The target is the small subunit of exodeoxyribonuclease 7 from Chloroflexota, possibly just one domain of it.

Target sequence: MSDINELSFEDAYAELEAIVLKLESGELSLEESVALFERGRRLSEHCQTLLDQAELRVSRLTDDGRLEPMN

The site is almost entirely helical. It includes nonpolar target residues such as F9, Y13, L16, V20, L23, F37, L51 and V58, alongside polar and charged ones such as E24, E38, R41, Q48, D52 and E55.

Starting minibinder, 93 residues: MEEAKKKAIEAAKKGDKKAKEEYKSGIEELRVYIERLDERLERMSAAAKKSKDEGIKALLEGLIEFLKGLKELLESFIEVLEKLEEKVEKKMQ

A model of the two together, with the target as the first chain:
């Protein structure tokens, strides 16, 4: 099982979506639901961390009116 | 016989209480994540309106769309957790 901290944003998002769908199905035991909930929470935190990093990079480019973006 | 049944009921209630507290804590944490997403969306929307660079504007608009998708996903996650918490709450009553 891959470590959550190594997942790309796309992979983490896809796994979180799969977890939500499984939980929404209502076919899980309480213990299975708690386990998936914990993983979903960690995936959500990871997504937020990746977004913090991306937002910081973009914010530096847009808030500094003296910098011209380069491709 | 009756004493053993009473102890088993109390143990089940203790396990259900712990599960309920875990769901409640996770829901509160996810709500904080959604508040942070809303703040990001506001900042990125303002930045996109201010940008004179069409490339940066397009990048920001793409990120905004993606963040809205993530917000909707987290909201669905909370709805499911609230249903699970409610089920546990009814079991405890």
């Amino acid at each position: 099982m891959s470590d959550i901290n190594e997942l790309s944003f796309e992979d983490a998002y896809a796994e979180l979506e799969a977890i939500v769908l499984k939980l929404e199905s209502g076919e899980l035991s309480l213990e299975e639901s708690v386990a998936l909930f914990e993983r979903g929470r960690r995936l959500s935190e990871h997504c937020q961390t990746l977004l913090d990093q991306a937002e910081l990079r973009v914010s530096r480019l847009t808030d500094d009116g003296r910098l011209e973006p380069m491709n | 016989m009756e004493e053993a049944k009473k102890k088993a009921i109390e143990a089940a209630k203790k396990g259900d209480k712990k599960a309920k507290e875990e769901y409640k804590s996770g829901i509160e944490e996810l709500r904080v994540y959604i508040e942070r997403l809303d703040e990001r969306l506001e900042r990125m929307s303002a930045a996109a309106k201010k940008s004179k660079d069409e490339g940066i504007k397009a990048l920001l608009e793409g990120l905004i769309e993606f963040l809205k998708g993530l917000k909707e996903l987290l909201e669905s996650f909370i709805e499911v957790l609230e249903k699970l918490e409610e089920k546990v709450e009814k079991k405890m009553q």

All structures here are models, and every statement about binding is a prediction drawn from them rather than a measurement. Each trial makes one or two swaps in the binder and is compared with the reference, the best design up to that point. The first reference is the starting design, which the model cannot place reliably on the target.

Trial 1 pairs D53E, in a binder loop, with L73I in helix 2, and it underperforms in silico. Neither design has a dependable binding mode, so contacts cannot explain the difference or single out either swap. The starting design remains the reference.

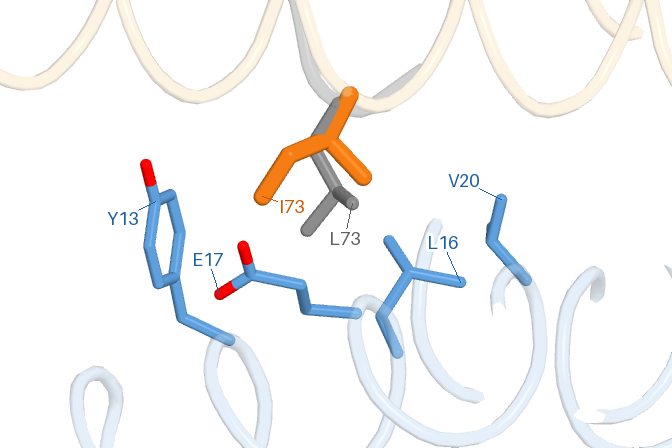
L73I near target Y13, L16, E17 and V20, with the old side chain in gray, the new one in orange and target residues in blue. Here and below, any dashes link polar atoms that lie close in one sampled model; the discussion ignores those that don't recur across predictions.

Trial 2 makes S76H in helix 2, and predicted affinity increases sharply. The binder now has a credible position on the target, with H76 lying against target V20 and E24 and hydrogen bonding to E24. Histidine reaches farther than serine and offers both a flat ring and a hydrogen bond donor, which probably suits this border between nonpolar and acidic surface. S76H is carried forward.

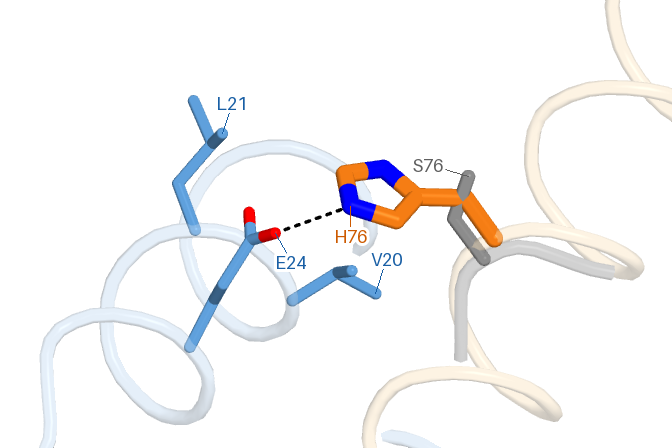
S76H with target V20, L21 and E24.

Trial 3 is L70K, also in helix 2, and it underperforms in silico by a wide margin. The leucine rests against target F9 and Y13, while the lysine variant can no longer be docked with confidence. A likely reason is the cost of burying a charge against these aromatic rings. The reference keeps L70.

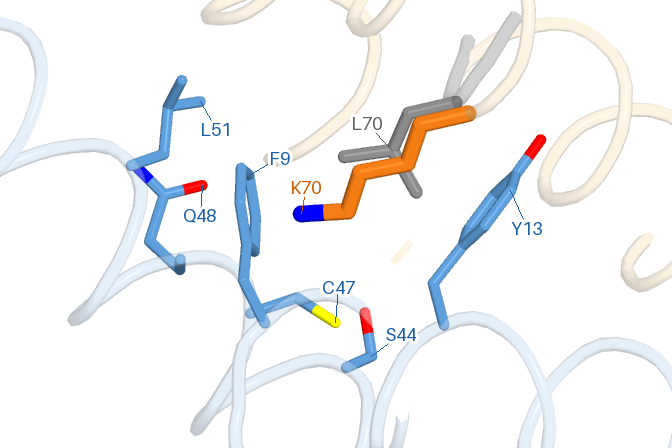
L70K with target F9, Y13, C47 and L51.

Trial 4 combines G15W in helix 1 with L63V in helix 2, and predicted affinity falls steeply. In the reference, G15 only grazes target L30 and L63 only grazes target V58. After the swaps, the binding mode is uncertain. Tryptophan may not fit where glycine sat, and valine is a poorer helix former than leucine, but the effects cannot be separated. Neither is kept.

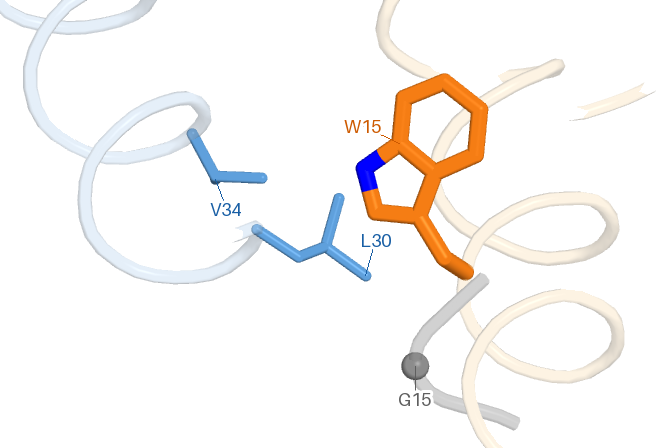
G15W with target L30 and V34.

In trial 5, Y33P in helix 1 comes with L73Y, and the design badly underperforms in silico. Binder Y33 had covered target S44, E45 and Q48, and L73 had nestled among target Y13, L16, E17 and V20. The variant has no reliable placement. Proline may disrupt the helix, tyrosine may crowd the space leucine filled, or both. The pair is dropped.

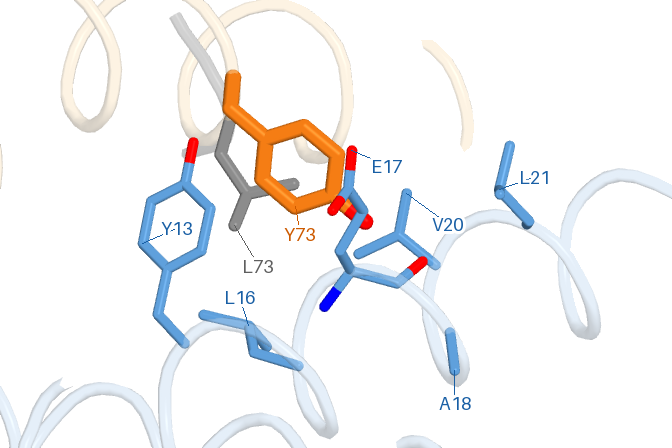
L73Y, overlaid on the earlier design's pose, with target Y13, L16, E17 and V20.

Trial 6 makes Y33F, and predicted affinity decreases greatly. The ring still meets target S44 and Q48 but loses E45. Elsewhere, binder A19 leaves target L30 and binder E29 leaves target R41, while binder F77 picks up target L23. Only a hydroxyl has been removed, so one reading is that a wholly nonpolar ring suits this polar patch poorly. Y33 stays.

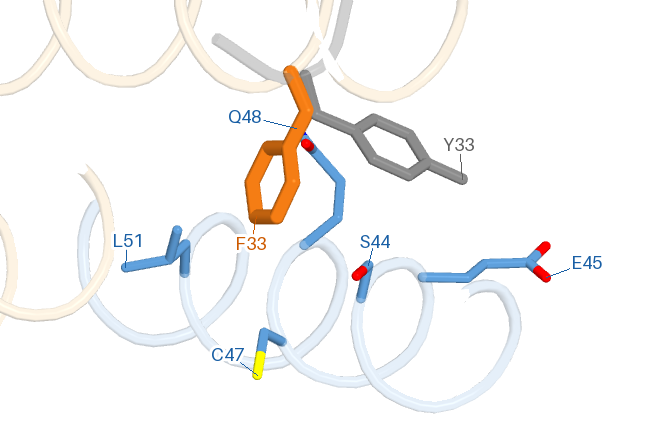
Y33F with target S44, E45 and Q48.

Trial 7 brings in E22L on helix 1, which outperforms the reference in silico. The glutamate sat close to target E38, putting two negative charges together. Leucine makes only light contact with target V34, F37, E38 and R41, so the gain probably owes more to relieving repulsion than to new packing. The reference now carries E22L and S76H.

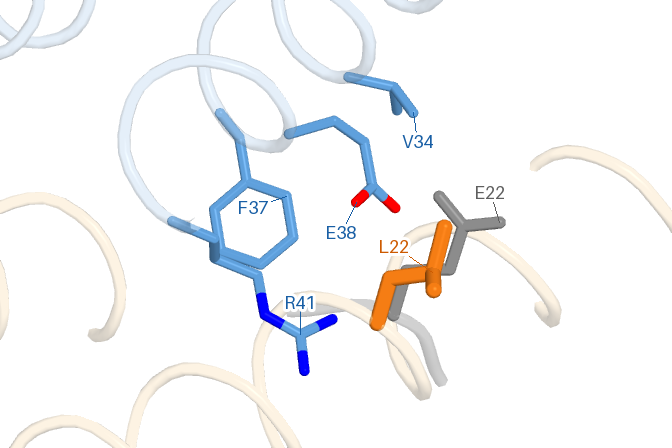
E22L with target V34, F37, E38 and R41.

With Y33N in trial 8, predicted affinity is essentially unchanged. Asparagine keeps only target Q48 from the tyrosine's patch. Binder R40 loses its hydrogen bond to Q48 and its contact with target L51, but binder L63 gains target A54 and V58, and binder F66 gains L51. These shifts may offset each other. Beside Y33F, the result suggests that polarity matters more here than a ring, although the reference has changed in between. Y33 is retained.

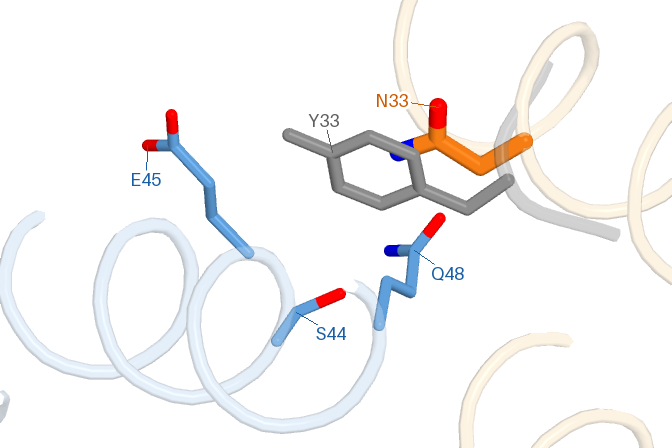
Y33N with target S44, E45 and Q48.

Trial 9 makes G26M in helix 1, and the result is a large decrease in predicted affinity. Glycine just brushes target F37 and R41, whereas methionine presses against target V34 and F37. Binder Y23 loses those same residues and shifts to target L30, and binder R40 loses target L51. Despite new contacts from binder L30 and L37, the added bulk seems to displace a neighbor that was already well seated. G26 stays.

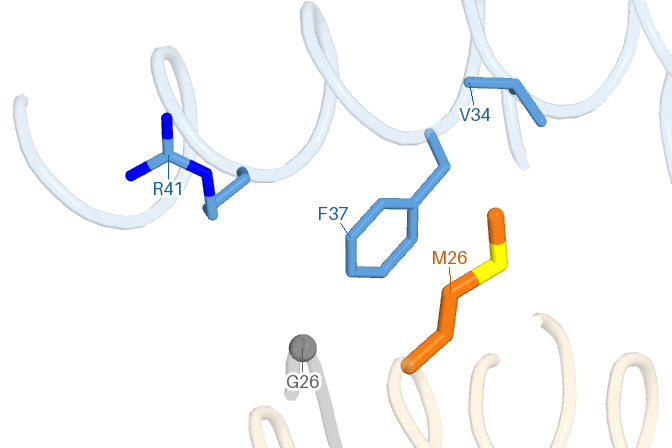
G26M with target V34, F37 and R41.

Trial 10 puts L22Y together with Y33W, and it heavily underperforms in silico. Y22 sits more firmly against target V34 and F37 than leucine did, and W33 covers target S44, E45 and Q48 just as tyrosine did. The contacts do not account for the loss, and either swap could be responsible. Both are discarded.

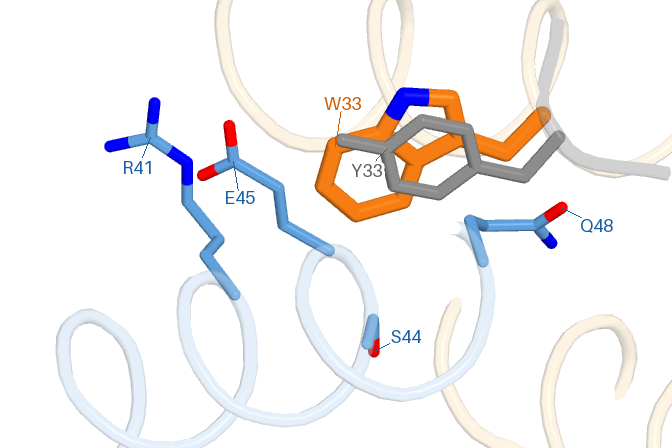
Y33W with target R41, S44, E45 and Q48.

Trial 11 joins L67N and G69K in helix 2, and predicted affinity increases. Position 67 goes from solid to slight contact with target L51. At 69, glycine's backbone hydrogen bond to target Y13 gives way to a lysine side chain lying against that residue. Binder L70 loses Y13, while binder Y33 gains a backbone hydrogen bond to target Q48, L37 reaches Q48 and L63 reaches target A54. Lysine's long aliphatic stem and greater helix propensity could help, but neither swap is tested alone. Both enter the reference.

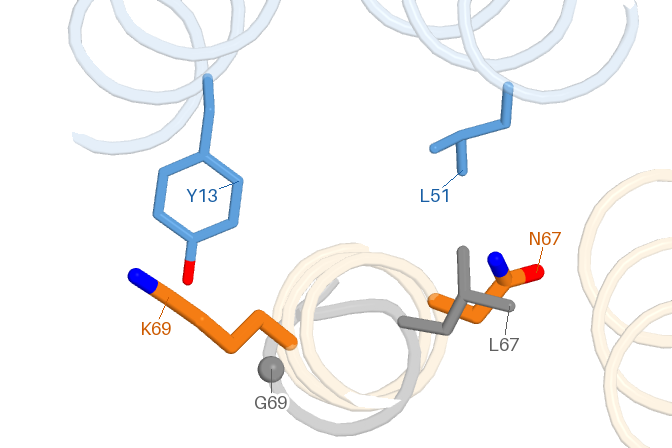
G69K and L67N with target Y13 and L51.

For trial 12 the swaps are L73F and V88Y, both in helix 2, and predicted affinity drops a long way. F73 meets the same target residues as leucine, and Y88 turns a glancing contact with target L30 into a fuller one. However, binder H76 loses target V20 and binder F77 loses target L16. One or both larger rings may be holding the helix away from the surface. The reference stands.

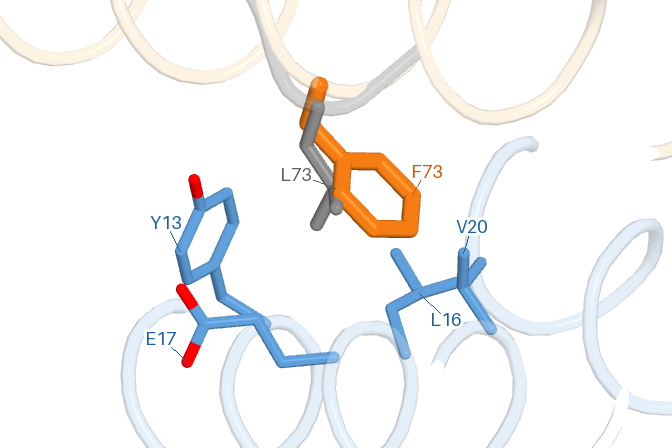
L73F with target Y13, L16, E17 and V20.

Trial 13, L70F, performs about level with the reference in silico. Phenylalanine keeps the leucine's contacts with target F9 and C47 and extends to S44, Q48 and L51. Binder R40 gains contact with target D52, and binder L37 loses Q48. Together with L70K, this suggests that the position needs nonpolar character and has room for a ring, though the extra contact brings no predicted benefit. L70 stays.

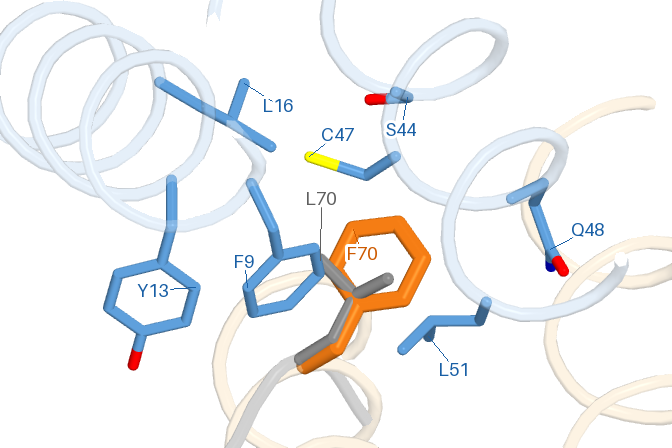
L70F with target F9, S44, C47, Q48 and L51.

In trial 14, F77M in helix 2 decreases predicted affinity. Both side chains touch target L16, V20, F37 and G40, so the list of partners offers no explanation. A rigid, flat ring may simply fill this hydrophobic hollow better than a flexible chain. F77 is kept.

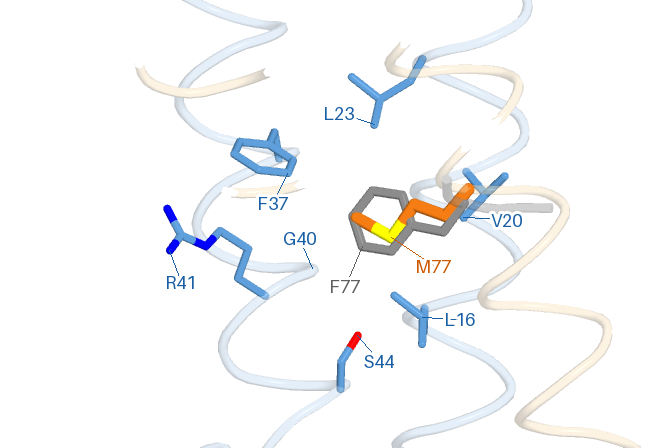
F77M with target L16, V20, F37 and G40.

Trial 15 combines D16H in helix 1 with L73F and underperforms in silico. H16 contacts target L30 more fully than aspartate did, and F73 retains the leucine's partners. Binder L70 gains target Y13 and binder V80 gains target V20, but H76 again loses V20. Seeing that loss in both L73F designs suggests that the ring disturbs H76, though L73F is never isolated. Neither swap is adopted.

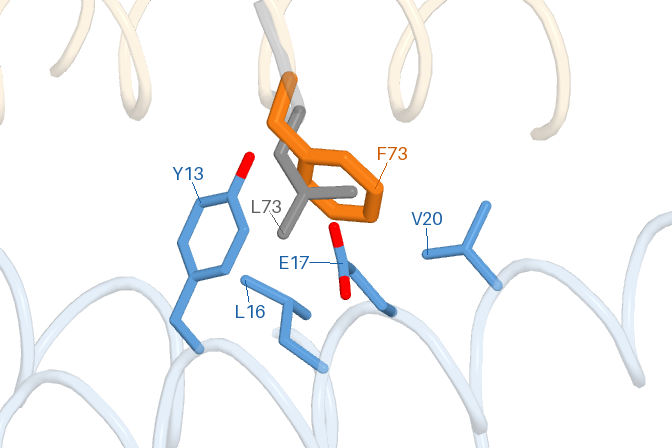
L73F with target Y13, L16, E17 and V20.

Trial 16 is F77W, and predicted affinity goes down. Tryptophan keeps the phenylalanine's partners and adds target L23. Helix 1 rearranges its contacts: L22 settles against target V34 and F37 and R36 forms a salt bridge with target E45, but A19, Y23 and Y33 lose packing with target L30, F37 and Q48, respectively. With methionine also falling short, the hollow appears to match phenylalanine's size and shape, and F77 remains.

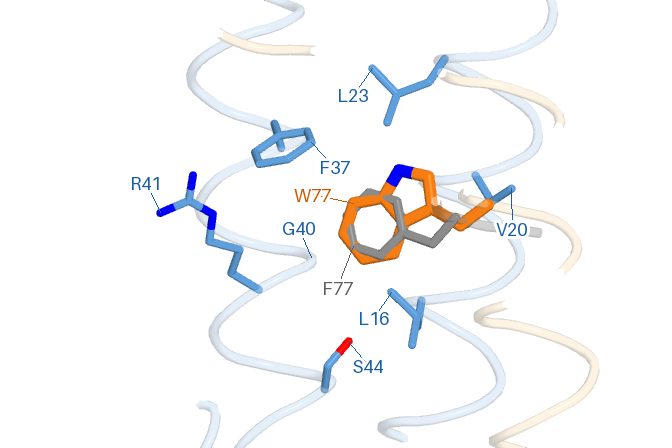
F77W with target L16, V20, L23, F37 and G40.

Trial 17 makes R40N in helix 1, with little change in predicted affinity. Arginine hydrogen bonds to target Q48, lies against L51 and E55, and forms salt bridges with D52 and E55. Asparagine has only a hydrogen bond to D52, and binder Y33 loses its backbone bond to Q48. Compensation may come from binder R36, which now contacts Q48 and pairs with D52, and from binder L63 reaching E55. The reference keeps R40.

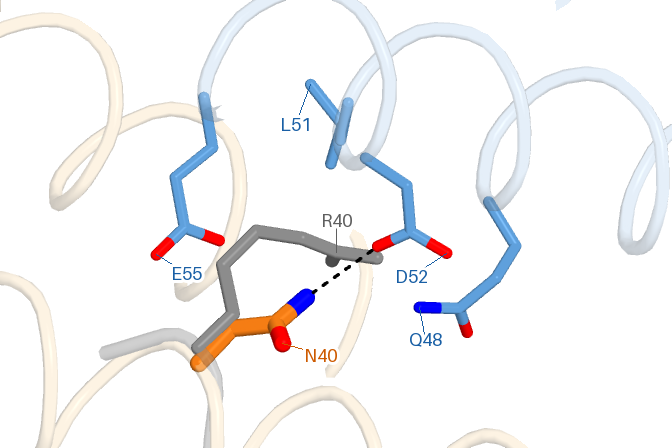
R40N with target Q48, L51, D52 and E55.

Trial 18 pairs L63F with F66S in helix 2, and the design roughly matches the reference in silico. F63 spreads from target A54 to L51 and E55, while S66 still touches target F9. Binder L60 gains target T62, but I56 loses target L61 and R40 loses its hydrogen bond to target Q48. Both swaps may be neutral, or they may cancel. Neither is carried forward.

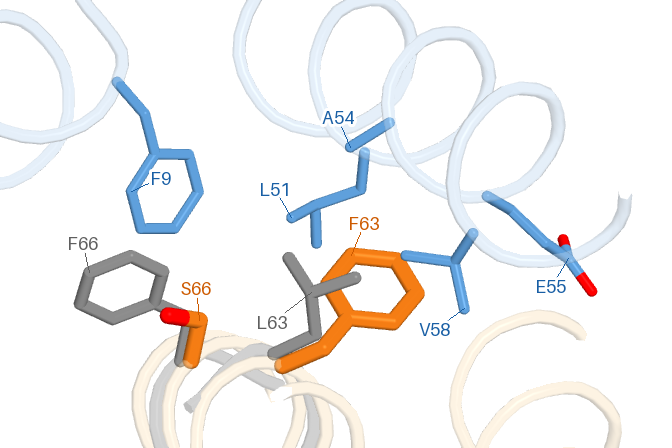
L63F and F66S with target F9, L51, A54, E55 and V58.

The best design overall comes from trial 11 and carries E22L, L67N, G69K and S76H. It far outperforms the starting design in silico and has a confidently modeled interface.

Final sequence: MEEAKKKAIEAAKKGDKKAKELYKSGIEELRVYIERLDERLERMSAAAKKSKDEGIKALLEGLIEFNKKLKELLEHFIEVLEKLEEKVEKKMQ

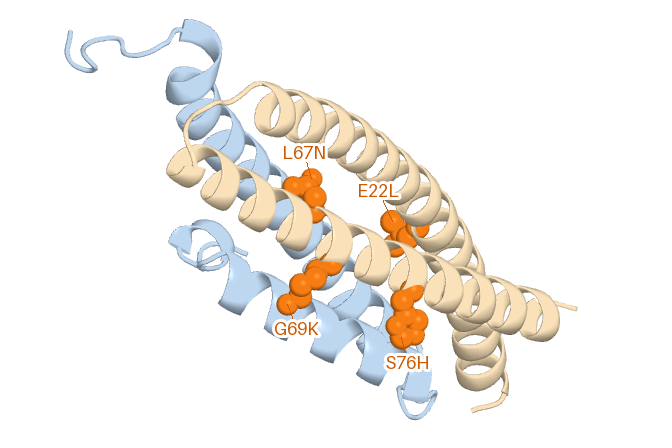
The final complex, with the target in pale blue, the binder in pale orange and side chains that differ from the start as orange spheres.

For this target, the predictions favor a closely fitted hydrophobic face on binder helix 2. Position 70 takes leucine or phenylalanine against target F9 and C47, and phenylalanine is the best residue tried at 77, against target L16, V20, F37 and G40. Leucine is the safest choice at 73, although every alternative came with a second swap. Histidine at 76, reaching target V20 and E24, gives the largest predicted gain from a single swap, and K69 with N67 is favored as a pair. Binder V80, L81 and L84 extend the face toward target L23 and F37, and I56, L59, L60 and L63 cover the stretch from target A54 to T62.

On helix 1, the predictions favor an uncharged leucine at 22 near target E38, glycine at 26 so that Y23 can reach target F37, and tyrosine or asparagine at 33 beside target Q48. Salt bridges link binder E29 to target R41, R40 to target D52 and E55, and R43 to E55, though R40 appears replaceable.

The predictions argue against lysine at 70, glutamate at 22, phenylalanine at 33, and extra bulk at 26 or 77. A larger side chain often adds contacts of its own while costing its neighbors theirs, so judge each swap by the whole modeled interface.